Biochemist: The target is a SOUL heme-binding protein from Sphingomicrobium: MKRRGKWLLGGGLLLGLTLAGGARYLLRERATPEPDYLLVEKEGDFEIRDYLPMWVAETVCSGSRREAIRAGFRTLADYIFARSHDGDSLPMTAPVIERQASEDHWTVRFVMPEGESVKTLPRPPADVELRHVEARRIALVRFSGRPEEYDLEAEEKRLREWLGTREEEILFDTPEYAFFNSPAMPGPLRRNELWFELALDPPAAN

The starting binder is: MEREERREMREILEELIDELEELIYELMDRGDDDDPNRLTELALFYFRLRRIEEDFRRNGPTEADLALLLFILPVIERLRR

Here is the predicted structure of the unmutated complex.
Amino acid sequence: MKRRGKWLLGGGLLLGLTLAGGARYLLRERATPEPDYLLVEKEGDFEIRDYLPMWVAETVCSGSRREAIRAGFRTLADYIFARSHDGDSLPMTAPVIERQASEDHWTVRFVMPEGESVKTLPRPPADVELRHVEARRIALVRFSGRPEEYDLEAEEKRLREWLGTREEEILFDTPEYAFFNSPAMPGPLRRNELWFELALDPPAAN
Amino acid sequence: MEREERREMREILEELIDELEELIYELMDRGDDDDPNRLTELALFYFRLRRIEEDFRRNGPTEADLALLLFILPVIERLRR
Repeated sequence: MKRRGKWLLGGGLLLGLTLAGGARYLLRERATPEPDYLLVEKEGDFEIRDYLPMWVAETVCSGSRREAIRAGFRTLADYIFARSHDGDSLPMTAPVIERQASEDHWTVRFVMPEGESVKTLPRPPADVELRHVEARRIALVRFSGRPEEYDLEAEEKRLREWLGTREEEILFDTPEYAFFNSPAMPGPLRRNELWFELALDPPAAN
Repeated sequence: MEREERREMREILEELIDELEELIYELMDRGDDDDPNRLTELALFYFRLRRIEEDFRRNGPTEADLALLLFILPVIERLRR
């Protein structure tokens, strides 16, 4: 330590600092703002939420999900952190949402901070669109783990089976993937979600 | 004196964050491990590091923030391997 020149960090102090740093990081990640919703139902890992209307910044990229992630995240980061405009950096929110928009197009989407709108947000570059998303009912399954520990196809199957025991109807047959954490969050503490938007007006029976 | 120590810490932390952000971009561009789920978590790490950098700029780094970086650095090293 430069401060006093006489003090040496022992193994106990270094361990203590690392643990404090870890706790501080994990608390910061968990405190990341999320979009507002009303919890309609919760059963174990499954939930139904009514999300309020929100503004999002998103990219739509042709190609695979991998290609969309590479192109979309860089472009969105440049927008959020003020590299593609003259305004201030925006607060980060969670989750990031990935969705297959068509057979060969993927979207990557960040939710804009509460209280912001097209009138208050910096003007985006041409490859970022600010969109107003209307209120939606979302069915979801929450799961933990690192990428190598979970399987999105298996989680999708779990959620579809749960919905099959209910009177809810999926609006679009493609899920949205919602990711909350960086690799610094330990696997058991990670929050990942797979979402289906539900139809609000089911078709007439008979 | 304490002001000068804060300024030196800020410069070190900002430099380290810049280096970590560049490393994350390199990992995203590599293509060797093309699991989209892994690419997503790397991109989120970049966003998290950028948020930490913005907080340092706004509030100034503290000694507690050194502990934060000590926690982050091993994570970056594991990602490189």

Structural biologist: Every structure and outcome here is a computed prediction, plausible but untested by measurement.

Biochemist: Round one is D34Q/R48E, in the binder's second helix. D34 forms a salt bridge with target R66. R48 pairs with target E29, touches T32 and M92, and hydrogen-bonds to T32 and the F180 backbone. What happens?

Structural biologist: Predicted binding is essentially unchanged, so the starting design stays. Q34 holds target R66 through its backbone, and E48 rests on target Y25. Neither original salt bridge seems essential.

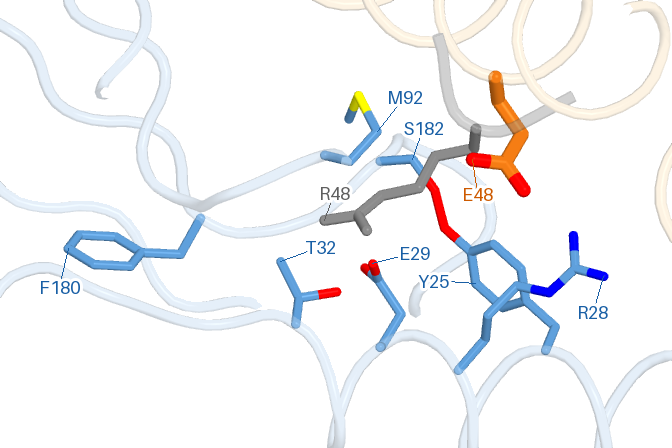
R48E near target E29 and T32, with the old side chain gray, the new one orange and target residues blue. Only one of the repeated predictions is pictured each time, with dashes for its possible hydrogen bonds; the text follows the consensus of the predictions, so the two can differ.

Biochemist: And L39I/E41D, in the same helix? L39 touches target R66, while E41 lies against target P147 and P183 and pairs with R190.

Structural biologist: Computed binding holds about level, and neither swap is kept. I39 also reaches target I69, and D41 preserves the glutamate's contacts, suggesting that a shorter acid serves equally well.

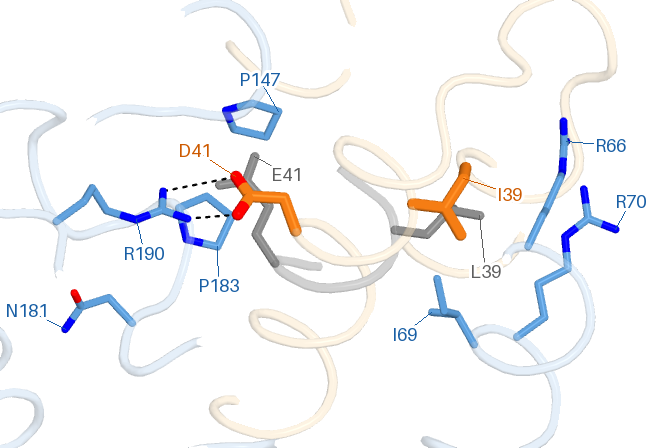
L39I/E41D with target R66, I69, P183 and R190.

Biochemist: What about G31E/I52E? G31, in a loop, has no steady partner, and I52 leans on target Y25.

Structural biologist: Predicted affinity hardly moves, so both are dropped. E31 finds no lasting contact either. E52 trades hydrophobic packing for a salt bridge to target R28, apparently an even exchange.

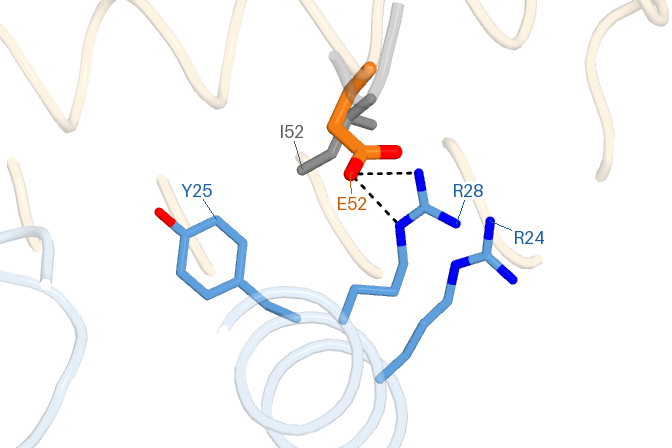
I52E beside target Y25 and R28.

Biochemist: Next is E41N/F47L. E41 pairs with target R190, and F47 nestles among target F73, L76, A77, I80, F81, M92 and F110.

Structural biologist: Predicted affinity falls sharply, and the pair is discarded. The binder has no reliable placement, so new contacts can't be read. Asparagine removes the charge and leucine may underfill the hydrophobic pocket; either could be responsible.

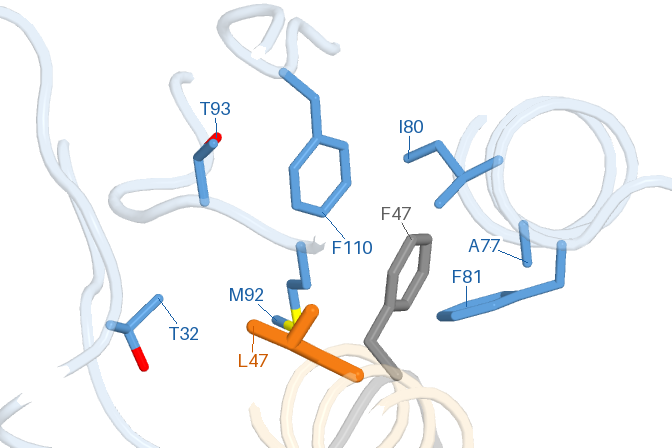
F47L among target I80, F81, M92 and F110.

Biochemist: How about N37D/E41Q/Y46I? Besides E41, this alters N37, which hydrogen-bonds to target R65 and touches P147 and Y150, and Y46, which rests on target A77.

Structural biologist: Predicted binding is much weaker, and none is retained. The docking is uncertain. Neutralizing the partner of target R190 is again a suspect, though the other swaps cloud that reading.

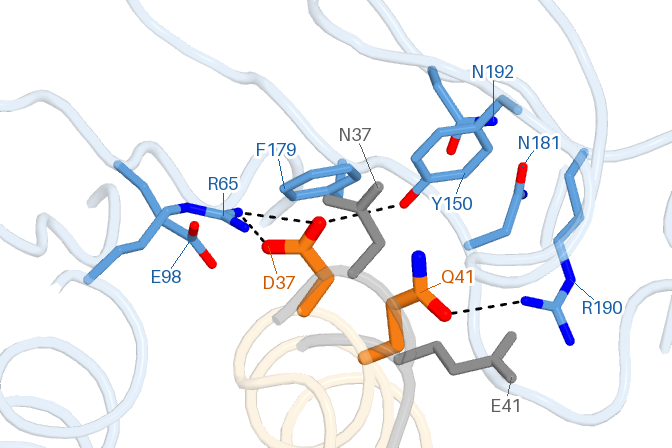
N37D/E41Q near target R65, Y150 and R190.

Biochemist: Then E41R/L44R replaces the acid facing target R190 and the leucine against target V96, F179 and N181.

Structural biologist: Computed binding goes down steeply, so we keep the original. No trustworthy arrangement emerges. R41 would probably repel target R190, and R44 may be too long and charged for its tight site.

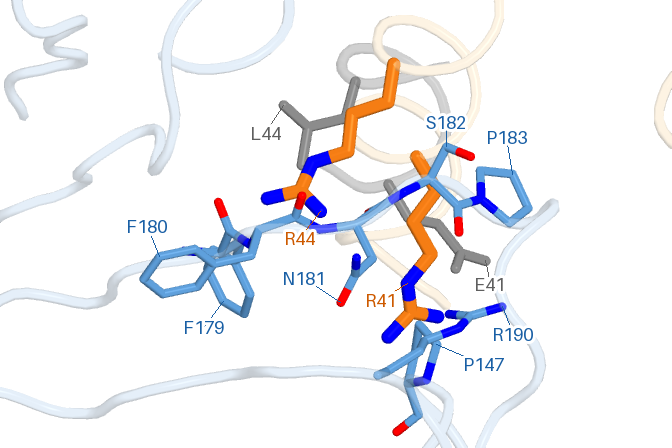
E41R/L44R near target F179, N181 and R190.

Biochemist: What does D34E/F45K do? D34 pairs with target R66, and F45 covers the target loop at S182, P183 and A184.

Structural biologist: It greatly reduces predicted binding and is set aside. The binder's position becomes unclear. Since position 34 accepted glutamine earlier, I suspect the lysine, a poor substitute for a flat ring against proline and alanine.

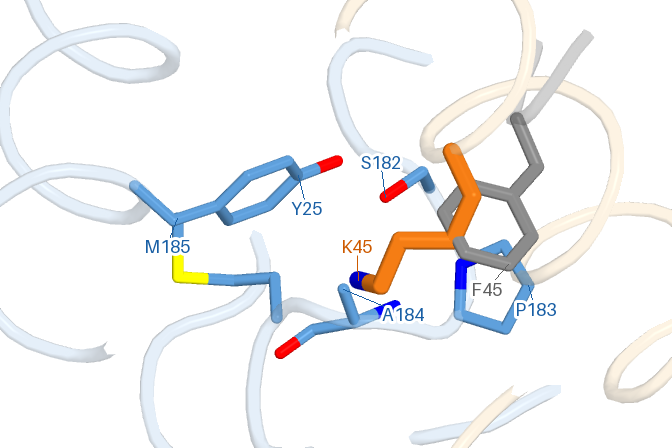
F45K beside target S182, P183 and A184.

Biochemist: Now P36L/E41R. P36, early in the second helix, touches target R65, and E41 has its salt bridge to target R190.

Structural biologist: Predicted affinity drops a long way, and both swaps go. The complex is too uncertain to inspect. Every variant lacking an acid at 41 has fared badly, which implicates that charge, although each carried other swaps.

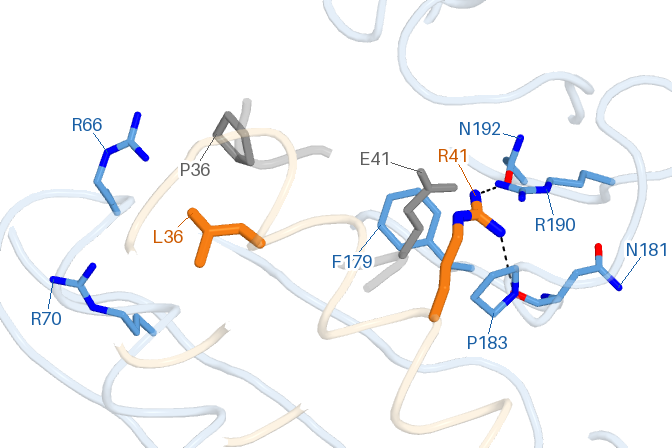
P36L/E41R with target R66, R70 and R190.

Biochemist: And F45Y/I72M? F45 lies on target S182 through A184, while I72, in the third helix, contacts target Y25.

Structural biologist: Predicted binding is far weaker, leaving the starting design in place. No convincing fit appears. The snug site at 45 may favor a purely nonpolar ring, consistent with the lysine result, but the flexible methionine could also be at fault.

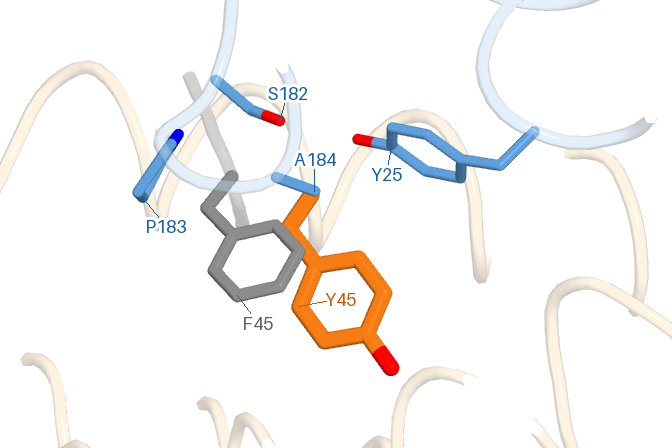
F45Y near target Y25, P183 and A184.

Biochemist: What of E8D/V75W? E8, in the first helix, just grazes target K2. V75, in the third, meets target P183 and A184.

Structural biologist: There is a large fall in predicted affinity, so neither stays. The binding geometry is unresolved. Tryptophan plausibly crowds the target loop, though aspartate could also destabilize the binder's helix.

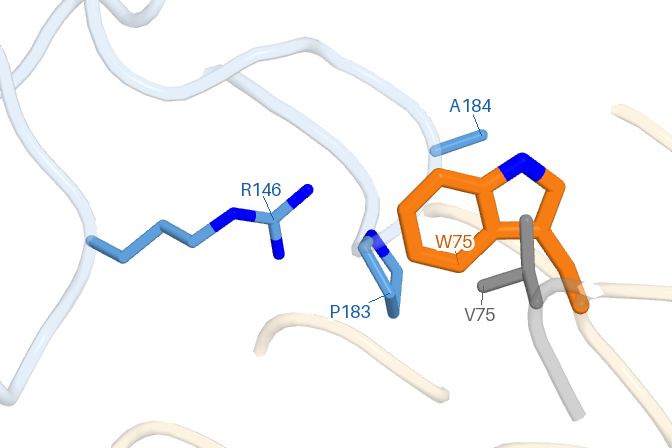
V75W beside target P183 and A184.

Biochemist: Next comes P36D/R78V. P36 touches target R65, and R78, in the third helix, has no steady partner.

Structural biologist: Predicted binding is improved, making this the best design so far. D36 lies against target R66 and forms a salt bridge with R70, while V78 stays out of steady contact. The binder shifts, bringing its E21 and I24 onto target F81, while its N37 lets go of target R65. An acid should suit this arginine-rich patch, but the gain belongs to the pair.

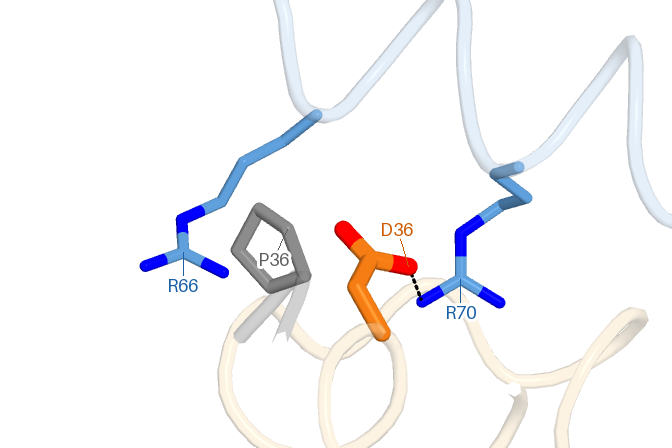
P36D with target R66 and R70.

Biochemist: On that background, what about E21I/N37S/F71L? E21 touches target F81 and pairs with R83. N37 contacts target P147, and F71 spreads over target G21, G22, Y25 and A184.

Structural biologist: Computed binding goes down markedly, so the round eleven design stands. I21 keeps target F81 but loses the salt bridge, S37 still touches target P147, and L71 retains only target G21. Glycines leave a flat patch on a helix, which a ring probably covers better than leucine does. The lost charge pair may matter too.

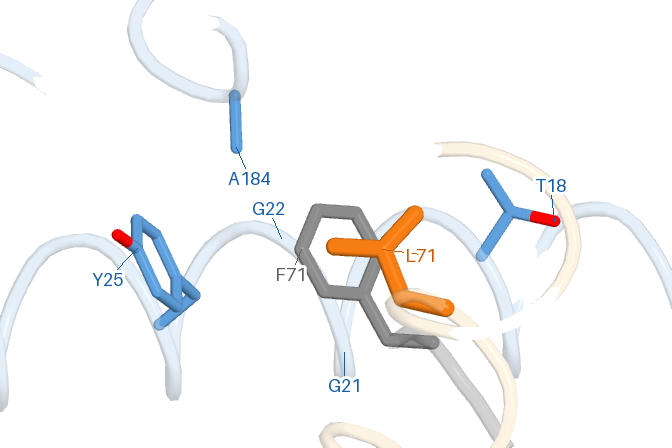
F71L against target G21, G22, Y25 and A184.

Biochemist: And D36N/L44Y? D36 pairs with target R70, and L44 now sits among target A94, V96, F179, F180 and N181.

Structural biologist: Predicted binding is severely reduced, and the swaps are dropped. The model can't settle where the binder sits. Asparagine gives up the salt bridge, and tyrosine, like arginine earlier, may be too large for position 44.

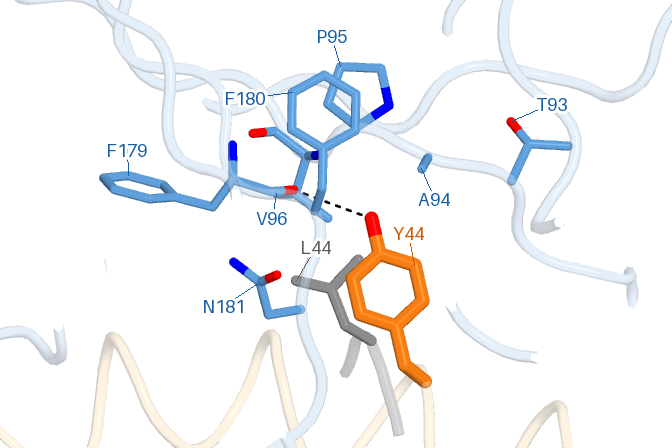
L44Y among target V96, F179, F180 and N181.

Biochemist: How does T40A/A43F/L44N fare? T40 touches target V96 and F179 and hydrogen-bonds to E98. A43 touches target F73, and L44 occupies the site just described.

Structural biologist: Predicted affinity rises, and all three join the best design so far. A40 keeps its packing without the hydrogen bond. F43 reaches target F73, A77, F81 and F110, while N44 hydrogen-bonds to the target backbone at F179 and N181. The ring likely fills spare hydrophobic space, and the compact amide seems to satisfy backbone groups that leucine cannot. No swap can be credited individually.

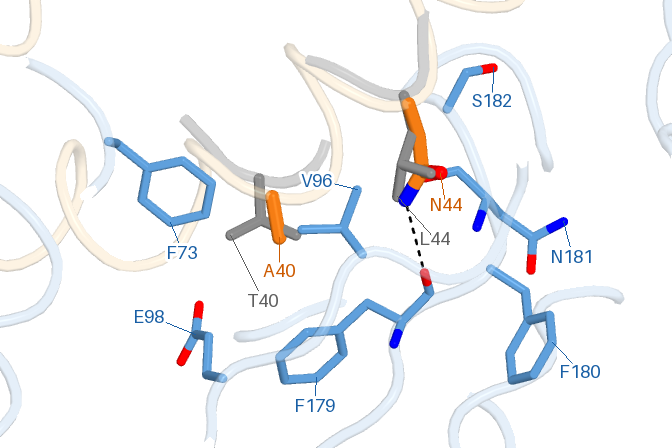
T40A/L44N near target V96, E98, F179 and N181.

Biochemist: Then D33A/R48Q/L68Q? D33 now pairs with target R66. R48 touches target Y25, E29 and T32, hydrogen-bonding to T32 and the E29 and F180 backbones. L68 rests on target R24, Y25 and R28.

Structural biologist: Predicted binding stays about the same, so these aren't adopted. A33 still touches target R66, Q48 keeps the hydrogen bond to target T32, and Q68 makes one to target R28. New bonds, including binder R51 to target T32, may offset the losses.

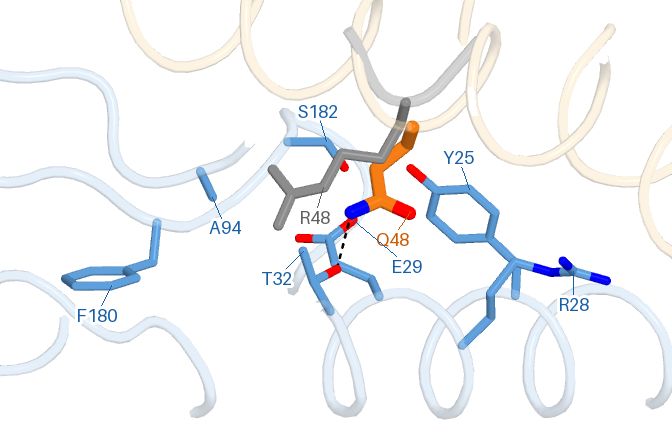
R48Q near target Y25, E29 and T32.

Biochemist: Which design is best overall?

Structural biologist: The one from round fourteen, carrying P36D/T40A/A43F/L44N/R78V. Its predicted binding is far stronger than the starting design's, and its interface is modelled with confidence.

Its sequence is: MEREERREMREILEELIDELEELIYELMDRGDDDDDNRLAELFNFYFRLRRIEEDFRRNGPTEADLALLLFILPVIEVLRR

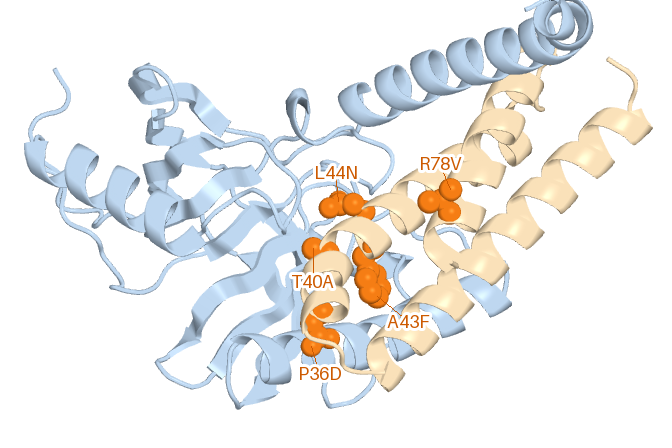
The final complex, with the target pale blue, the binder pale orange and side chains that differ from the start as orange spheres.

Biochemist: So what does this target want from a binder?

Structural biologist: The predictions favor a second helix that sets phenylalanines at 43 and 47 into the hydrophobic pocket around target F73, F81, M92 and F110. They favor a compact asparagine at 44 for the target backbone at F179 and N181, with alanine fitting at 40. Acids at 36 and 41 meet target R70 and R190, and aspartate can replace glutamate at 41. Binder F45 covers target P183, and binder F71 covers the glycine patch beside target Y25.

Positions 33, 34, 48, 52 and 68 look more forgiving. The swaps to avoid are those that remove the acid at 36 or 41, add bulk at 44 or 75, shrink the ring at 47 or 71, or add polarity at 45. Each came with other swaps, so these warnings remain inferences.